Biochemist: The target is a glycosyl transferase family 2 protein, possibly just one domain of it. Such enzymes transfer sugars from activated donors to acceptor molecules. Target sequence: MEIRYITPFSTDSHRHGYPNIGGEYNQVISELPDDCWIVLRDGDTMFLTSDWGRQIRQIIEANPDYDLIGCMTNRVGVKEQLWYGEFTEGDISKHIFMAYTAWNDHNVTVKPTNLVAGLCMMFHKSVWAKVGGFPAHDIIFDRVFCSKVLKFGGKIGIAQGLYIFHLYRWGQNNPQISINHLIK
The binder is a nanobody, numbered sequentially along its chain. Starting sequence: QVQLVESGGGLVQAGGSLRLSCAASGFTVEDHLIAWYRQAPGKEREWVAAISSGDGYTRYADSVKGRFTISRDNAKNTVYLQMNSLKPEDTAVYYCNVDIVINPDDFADYWGQGTQVTVSA

A model of the two together, with the target as the first chain:
């Protein structure tokens, strides 16, 4: 099983209108091997265990019925991906402990859901191709992609044993309440 | 204005065939993933089949594989569901569905009114 890790990049971050994150992902993914798994993640995320790569491989191998898999995290707008709400701890060692605890408690278990955020998405390239890829020029590329996966009869889930750190505008209000910084 | 109109339903005996149509306006069916769902009385709406944008990849629920075929006519802006070897358990209201991005931070989920399919023993 081949796994490719990608992170979004946009050279158009200062232009008027919405950044083309979905289009940038589509460009990168189109150049990957047809038979590979893609682990898409935001640049402000951090894997926290020493064996995170093996853990991801085991999650994928144990859950062949899932077409799209997300993860648990400390901070995101999708409440199903949070252990007991936002974990605002500033000490990274506490997040590392949480990551090892999550793996020990849940291992490869995936819980079904209808939505996972774009901070971390795991899917086979064939799923991306069959649903028609990500939408271009939308800040909701992750919501749209989840809808496409479901409407193509796919299954989405959250890996309960994979906890990752997400900076996500650390020290600021959660930006999902306001998008004014993205509209201009 | 986005609109989906299903047609082609009716009463048919078991083993028979029907072709459902989903006529679309306000968007181009080739550019969107279109799905068929069905809802039997007293049951939750269930996914039946889908056709993806562009290349037109198709997928089917296990209960209908080999019997149903989804297809698309881009010139007529219409999606079809060919239903063969119909069974009484296929009795339901059939809906077509699309999501359309309406602004950079939202999309809307559009459904047709549905068309009744009744399969008698």
């Amino acid at each position: 099983m081949e796994i490719r890790y990608i992170t979004p990049f946009s050279t158009d971050s200062h232009r008027h209108g919405y950044p083309n994150i979905g289009g940038e992902y589509n460009q990168v993914i189109s150049e990957l091997p047809d038979d590979c798994w893609i682990v898409l993640r935001d640049g402000d995320t951090m894997f926290l265990t020493s064996d995170w790569g093996r853990q991801i491989r085991q999650i994928i191998e144990a859950n062949p019925d899932y077409d799209l898999i997300g993860c648990m995290t400390n901070r995101v707008g999708v409440k199903e991906q949070l252990w007991y709400g936002e974990f605002t701890e500033g000490d990274i060692s506490k997040h590392i402990f949480m990551a090892y605890t999550a793996w020990n408690d849940h291992n490869v278990t995936v819980k079904p859901t209808n939505l996972v955020a774009g901070l971390c998405m795991m899917f086979h390239k064939s799923v991306w191709a069959k649903v028609g890829g990500f939408p271009a020029h939308d800040i909701i590329f992750d919501r749209v992609f989840c809808s496409k996966v479901l409407k193509f009869g796919g299954k989405i889930g959250i890996a309960q044993g994979l906890y990752i750190f997400h900076l996500y505008r650390w020290g600021q209000n959660n930006p999902q309440i306001s998008i004014n910084h993205l509209i201009k | 204005q986005v609109q989906l109109v299903e047609s082609g339903g009716g009463l048919v005996q078991a083993g028979g065939s029907l072709r459902l149509s989903c006529a679309a306006s306000g968007f181009t069916v080739e550019d969107h993933l279109i799905a068929w769902y069905r809802q039997a009385p007293g049951k939750e709406r269930e996914w039946v089949a889908a056709i993806s944008s562009g290349d037109g990849y198709t997928r089917y629920a296990d209960s209908v594989k080999g019997r149903f075929t989804i297809s698309r006519d881009n010139a007529k802006n219409t999606v079809y569901l060919q239903m063969n070897s119909l069974k009484p358990e296929d009795t339901a209201v059939y809906y077509c569905n699309v999501d359309i991005v309406i602004n950079p931070d939202d999309f809307a989920d559009y459904w047709g009114q549905g068309t009744q399919v009744t399969v008698s023993a």
Where does it sit?

Structural biologist: On a patch of the target built from two helical stretches, Ala129 to Val131 and Arg143 to Phe152, plus nearby loops that include Asp67 and Pro135 to Ile140. The patch mixes greasy side chains with positive charge from Lys130, Arg143, Lys148 and Lys151. The structures are computed, and every shift in binding we discuss is a prediction, not a measurement.

Biochemist: Take Asp99 to Glu, in CDR3. Asp99 hydrogen-bonds to the target's Ser147, and packs against and forms a salt bridge with its Lys151. Is binding diminished in this variant?

Structural biologist: Yes, strongly diminished, by prediction. Glu99 keeps the Ser147 hydrogen bond and the packing on Lys151, but the salt bridge is gone from the model, and the binder's Leu33 loses its contact with Lys148. The charge is the same, so the extra length is the likely problem. The starting design stays the running best.

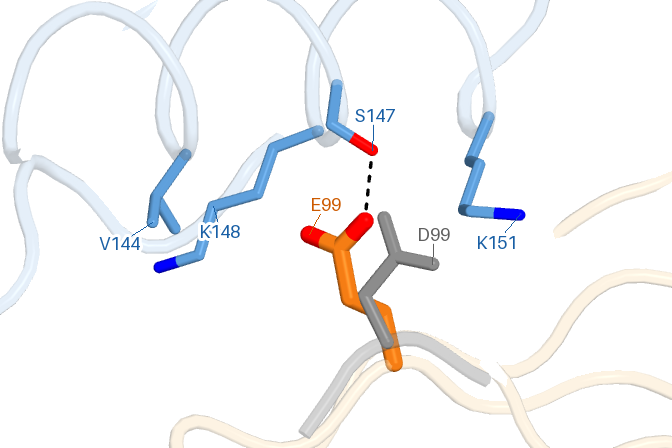
Asp99 to Glu, with the old side chain in gray, the new one in orange and the target's Val144, Ser147, Lys148 and Lys151 in blue. In every panel, a dashed line is a polar contact in that particular model; the discussion ignores those that don't recur across predictions.

Biochemist: Next, Ala35 to Tyr in CDR1 with Ala50 to Asn in CDR2. Ala35 packs on the target's Lys151 and Ala50 on its Phe152. After both changes, how well does this binder bind?

Structural biologist: Probably much less well than before. The model offers no trustworthy placement for the variant, so there are no new contacts to read. Both side chains are larger than alanine, and crowding is a plausible cause, though the pair can't be separated. The running best is unchanged.

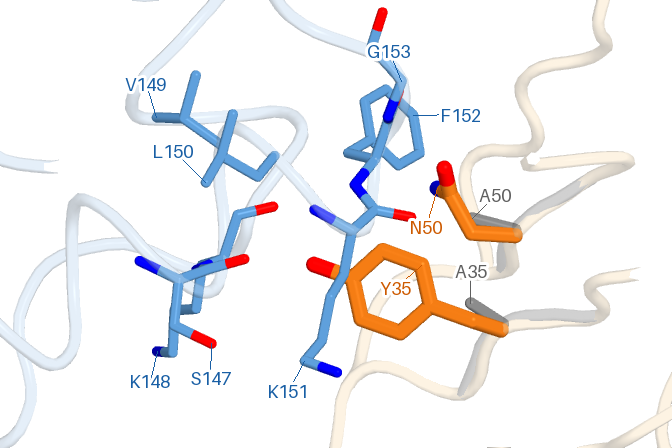
Ala35 to Tyr and Ala50 to Asn, laid onto the earlier design's pose, with the target's Lys148, Lys151, Phe152 and neighboring residues.

Biochemist: Now Tyr57 to Phe in CDR2 with Asp105 to Tyr in CDR3. Tyr57 packs on the target's Ala129, Lys130 and Phe152; Asp105 touches only its Ile139. Would you expect this pair to loosen the binder's hold on the target?

Structural biologist: No, the prediction is that it tightens it. Phe57 keeps Lys130 and Phe152 but gives up Ala129. Tyr105 still packs on Ile139 and adds Ile179, Leu182 and Ile183. Swapping a charge for an aromatic ring suits such greasy neighbors, which may explain the gain, but the changes came together. Both are carried forward in the new running best.

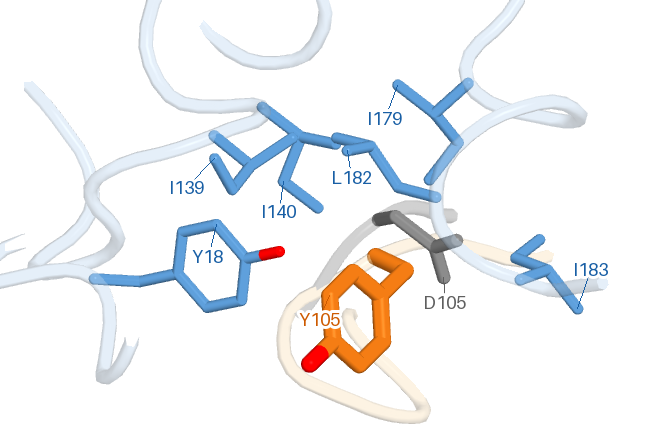
Asp105 to Tyr, with the target's Tyr18, Ile139, Ile140, Ile179, Leu182 and Ile183.

Biochemist: Evaluate Thr58 to Asp, in CDR2: better binder, worse binder, or equivalent? Thr58 makes only marginal contact with the target's Phe152.

Structural biologist: Worse binder, as predicted. Asp58 has the same marginal contact, and elsewhere the backbone of Tyr105 even gains a hydrogen bond to the target's Arg143. The contacts don't account for the loss; a negative charge beside a greasy ring may be part of it. Thr58 stays.

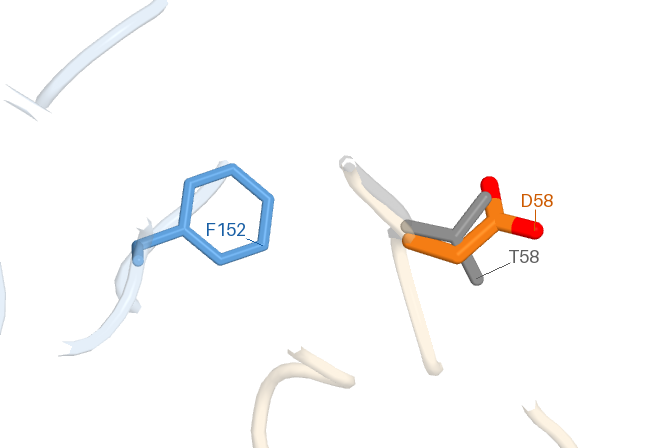
Thr58 to Asp, with the target's Phe152.

Biochemist: Back to position 99, with Asp99 to Asn. The aspartate still has its hydrogen bond to the target's Ser147 and its packing and salt bridge with Lys151. Would this variant be a stronger or a weaker candidate?

Structural biologist: Weaker, the predictions suggest. Asn99 only grazes the target's Val144 and Ser147, and the Lys151 contacts vanish, while the binder's Val101 picks up packing on Val144. Asparagine is close to aspartate in size but carries no charge, so it can't form a salt bridge with the lysine. Asp99 stays in the running best.

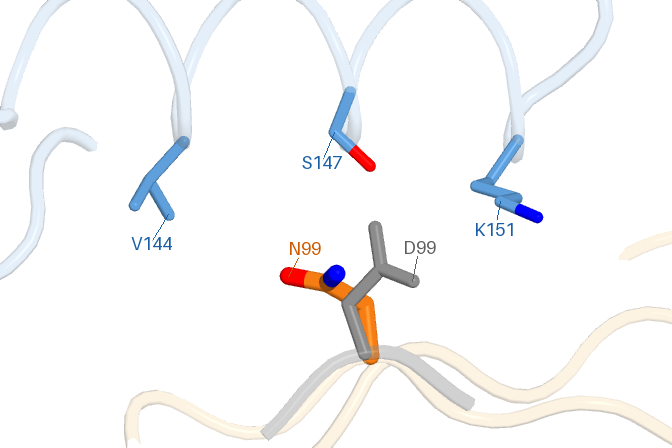
Asp99 to Asn, with the target's Val144, Ser147 and Lys151.

Biochemist: Ser52 to Ala, in CDR2. The serine side chain hydrogen-bonds to the backbone of the target's Lys130. Is predicted binding diminished?

Structural biologist: Yes, and by a wide margin. The variant has no reliable modelled placement. Alanine lacks the hydroxyl, so it can't make that hydrogen bond, which is the likely reason. The running best keeps Ser52.

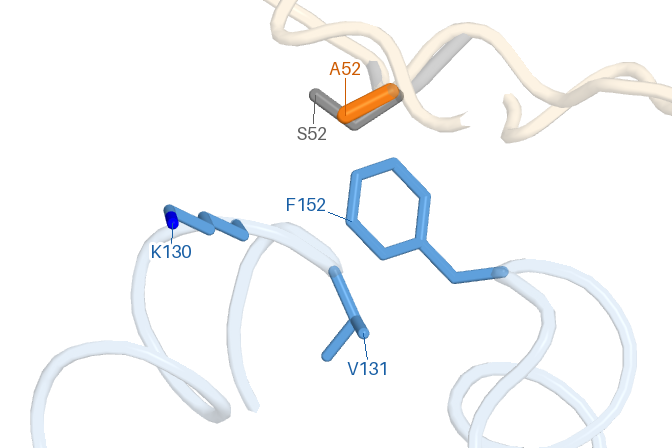
Ser52 to Ala, laid onto the earlier design's pose, with the target's Lys130, Val131 and Phe152.

Biochemist: Then Leu33 to Phe in CDR1 with Tyr105 to Trp in CDR3. Leu33 packs on the target's Val131, Lys148, Lys151 and Phe152; Tyr105 on its Ile139, Ile179, Leu182 and Ile183. How well does the double variant bind?

Structural biologist: Probably far less well than before. Again the model can't settle on a placement. Both new side chains are bulkier, so one or both may not fit, but nothing here says which. Leu33 and Tyr105 remain.

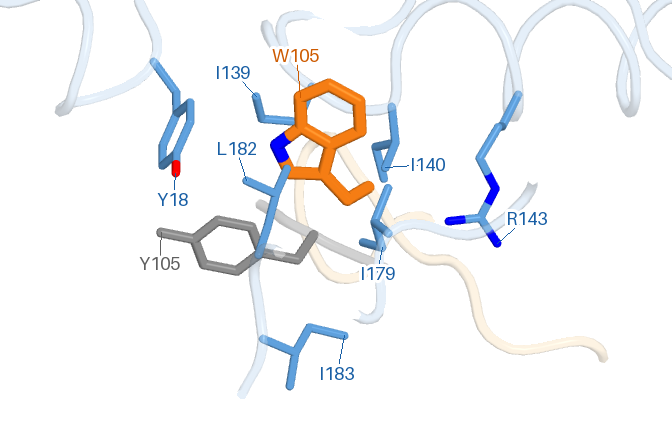
Tyr105 to Trp, laid onto the earlier design's pose, with the target's Tyr18, Ile139, Ile140, Arg143, Ile179, Leu182 and Ile183.

Biochemist: Two more in CDR3: Val101 to Ile and Phe107 to Met. In the running best Val101 just grazes the target's Val144, while Phe107 packs on Ile140, Arg143, Val144 and Ser147. Does this loosen the hold?

Structural biologist: No, it is predicted to tighten it. Ile101 now packs on the target's Pro135, Asp138 and Val144. Met107 holds all four of the old contacts, and the backbone of Pro104 adds a hydrogen bond with the backbone of Ile140. The larger greasy side chain at 101 probably helps, though the pair isn't separated. Both changes join the running best.

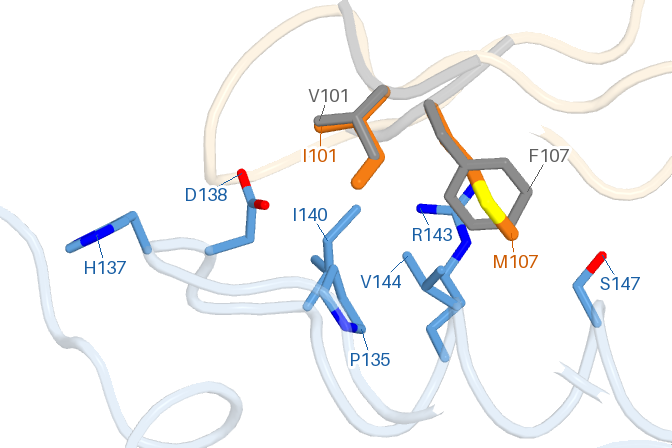
Val101 to Ile and Phe107 to Met, with the target's Pro135, His137, Asp138, Ile140, Arg143, Val144 and Ser147.

Biochemist: Evaluate Ala35 to Ser with Thr58 to Pro: better, worse, or equivalent? Ala35 now has only slight contact with the target's Lys151, and Thr58 only slight contact with Phe152.

Structural biologist: A much worse binder, by prediction. No dependable placement emerges, and such slight contacts don't explain so large a drop. Either change could be responsible. The running best stands.

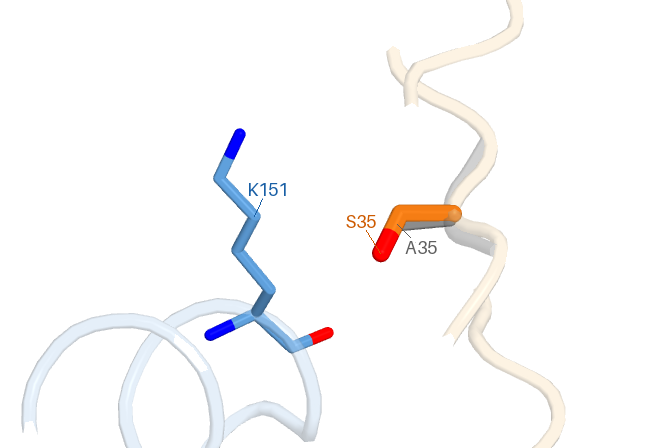
Ala35 to Ser, laid onto the earlier design's pose, with the target's Lys151.

Biochemist: Ile101 to Leu with Pro104 to Ala. Ile101 packs on the target's Pro135, Asp138 and Val144. Pro104 packs on Tyr18, and its backbone hydrogen-bonds with the backbones of Ile139 and Ile140. Stronger candidate or weaker?

Structural biologist: Much weaker, it seems from the predictions. The variant can't be placed with any confidence. Leucine matches isoleucine in size and greasiness, differing in shape, whereas alanine is smaller than proline and offers less surface to Tyr18. That may matter, but the blame can't be assigned. Neither change is kept.

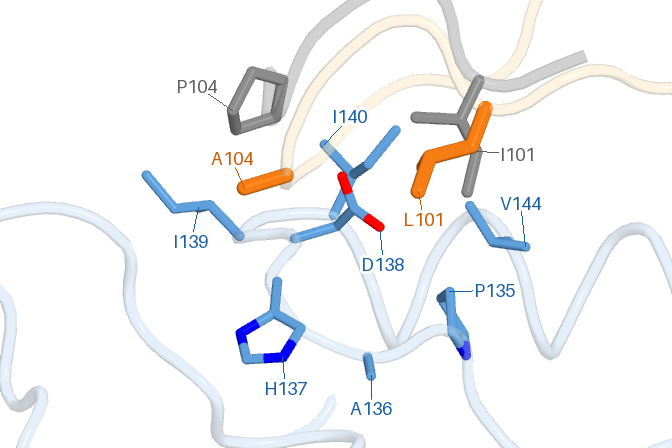
Ile101 to Leu and Pro104 to Ala, laid onto the earlier design's pose, with the target's Pro135 to Ile140 and Val144.

Biochemist: Pro104 to Ala again, this time with Ser52 to Ala. Pro104 has the contacts just described; Ser52 hydrogen-bonds to the backbone of the target's Lys130 and packs on Phe152. Is binding diminished?

Structural biologist: Yes, severely, according to the predictions, and again without a believable placement. Ser52 to Ala was costly alone in an earlier background, so losing its hydroxyl probably contributes here. What Pro104 to Ala adds remains unclear. The running best is unchanged.

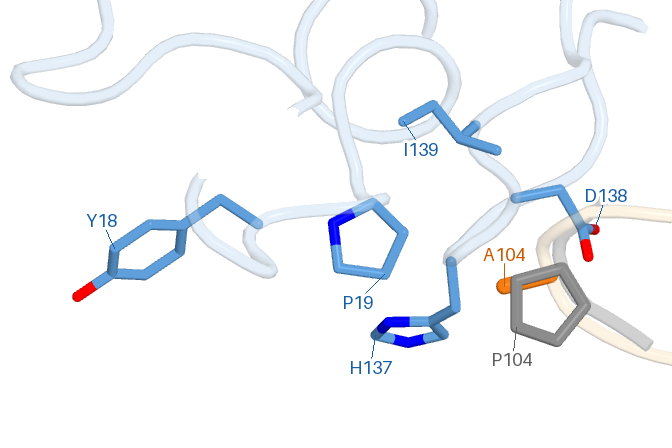
Pro104 to Ala, with the target's Tyr18, Pro19, His137, Asp138 and Ile139.

Biochemist: Leu33 to Tyr, on its own. Leu33 still packs on the target's Val131, Lys148, Lys151 and Phe152. How well does this one bind?

Structural biologist: Probably much less well than before. The model finds no convincing placement. Tyrosine is larger and brings a polar hydroxyl into a largely greasy contact, so size, polarity or both may be at fault. Leu33 stays.

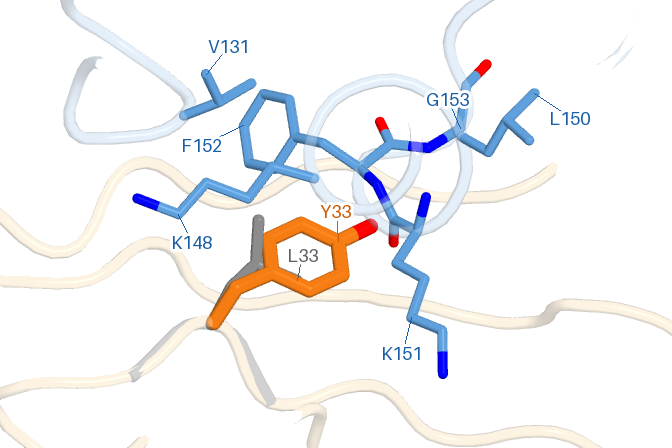
Leu33 to Tyr, laid onto the earlier design's pose, with the target's Val131, Lys148, Leu150, Lys151, Phe152 and Gly153.

Biochemist: And Leu33 to Ile, with those same four target residues under the old side chain. Would you expect a looser hold?

Structural biologist: No, a tighter one is predicted. Ile33 packs on the same Val131, Lys148, Lys151 and Phe152, so the contact list doesn't explain the gain. Size and greasiness are matched; the difference in shape may be what helps. Ile33 enters the running best.

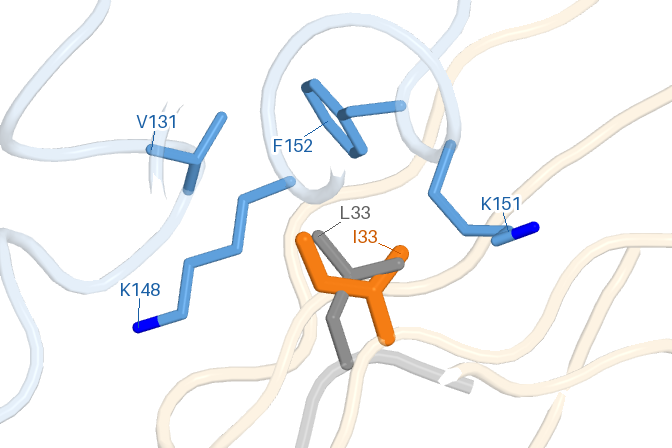
Leu33 to Ile, with the target's Val131, Lys148, Lys151 and Phe152.

Biochemist: Evaluate Arg59 to Phe, in CDR2. Arg59 forms a salt bridge with the target's Asp67 and packs on Phe152. Better, worse, or equivalent?

Structural biologist: A far worse binder, as modelled, with no placement to trust. Phenylalanine could still offer surface to Phe152, but it has no positive charge to pair with Asp67, the probable reason for the loss. Arg59 stays.

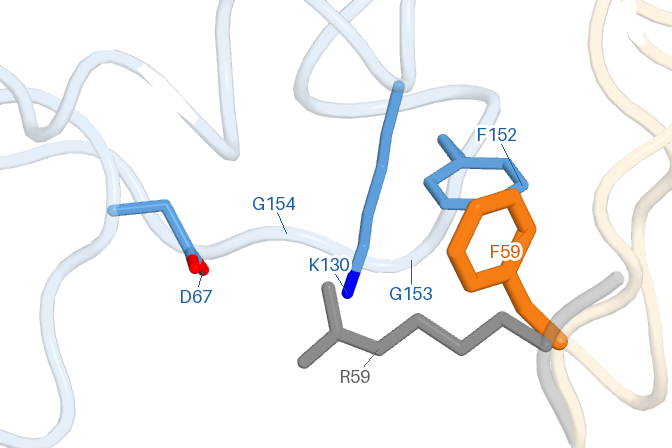
Arg59 to Phe, laid onto the earlier design's pose, with the target's Asp67, Lys130, Phe152, Gly153 and Gly154.

Biochemist: Asp99 to Leu with Met107 to Ile. Asp99 has its Ser147 hydrogen bond and its Lys151 packing and salt bridge; Met107 packs on the target's Ile140, Arg143, Val144 and Ser147. Stronger or weaker?

Structural biologist: Weaker, on the predictions. Leu99 packs only on Ser147, and Ile107 only on Val144. Ile101 loses Pro135, and Pro104 loses its backbone hydrogen bond with Ile140. The binder's Tyr37 gains a hydrogen bond to Lys151, evidently not enough to compensate. Leucine can't pair with the lysine's charge, a likely contributor, but the two changes aren't separated. The running best keeps Asp99 and Met107.

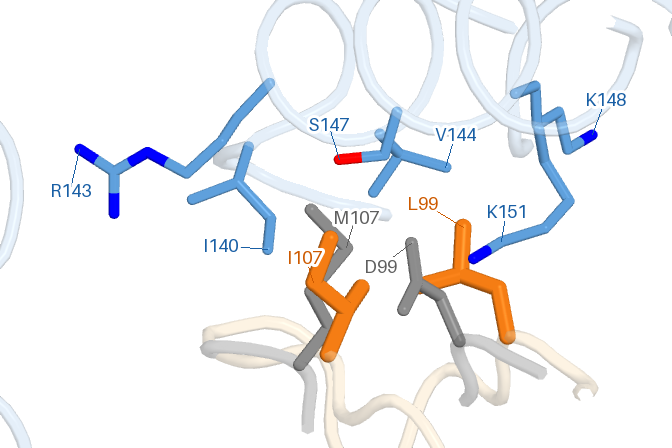
Asp99 to Leu and Met107 to Ile, with the target's Ile140, Arg143, Val144, Ser147, Lys148 and Lys151.

Biochemist: Ile33 to Thr with Arg59 to Ser. Ile33 packs on the target's Val131, Lys148, Lys151 and Phe152; Arg59 has its salt bridge with Asp67 and its packing on Phe152. Is binding diminished?

Structural biologist: Yes, greatly, by prediction, and no placement holds up. Threonine is more polar than isoleucine, and serine is short and uncharged, so either loss could matter. Neither change is adopted.

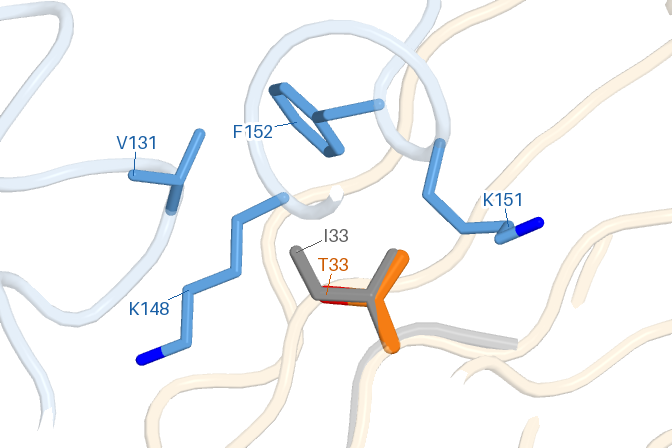
Ile33 to Thr, laid onto the earlier design's pose, with the target's Val131, Lys148, Lys151 and Phe152.

Biochemist: So which design comes out on top?

Structural biologist: The one completed by Leu33 to Ile. It also carries Tyr57 to Phe, Val101 to Ile, Asp105 to Tyr and Phe107 to Met, and it is predicted to bind far better than the start. Final sequence: QVQLVESGGGLVQAGGSLRLSCAASGFTVEDHIIAWYRQAPGKEREWVAAISSGDGFTRYADSVKGRFTISRDNAKNTVYLQMNSLKPEDTAVYYCNVDIIINPYDMADYWGQGTQVTVSA

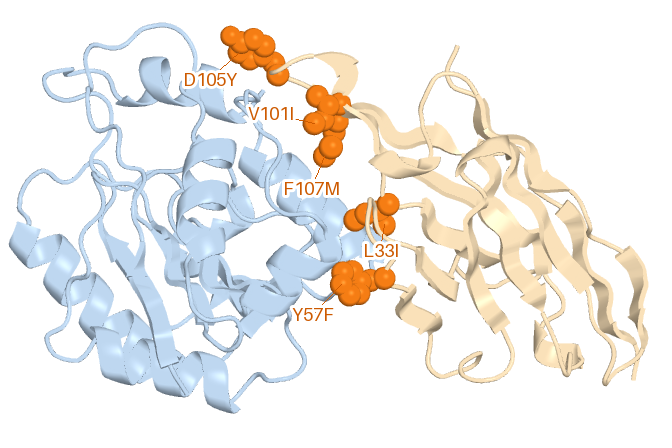
The whole final complex, with the target in pale blue, the binder in pale orange and the side chains that differ from the start as orange spheres.

Biochemist: What does this target want from a binder?

Structural biologist: The predictions favor a greasy core ringed by well-placed polar contacts. Position 33 wants a mid-sized greasy side chain, Ile over Leu, against Val131 and Phe152. Tyr fails there alone; Phe and Thr fail only in pairs, so they're less certain.

Position 99 wants Asp, facing Lys151 and Ser147. Glu and Asn each do worse alone, so both charge and length seem to count. Position 52 wants the Ser hydroxyl for the backbone of Lys130, and 59 wants Arg for Asp67.

Biochemist: And the rest of CDR3?

Structural biologist: Ile101 and Met107 are favored as a pair against the surface around Val144, as are Phe57 and Tyr105 in theirs. Tyr105's wider contacts are less sure: in the final model it packs only on Ile139. Pro104 is best kept, since both candidates with Ala there fail, though each carried a second change.

Biochemist: What should a designer avoid?

Structural biologist: The predictions warn against removing the charges at 99 and 59, enlarging position 33 to Tyr, or putting Asp at 58. Ala35 and Ala50 are also safer left small, though the evidence there comes only from paired changes. Whether any of these designs truly binds is still unknown.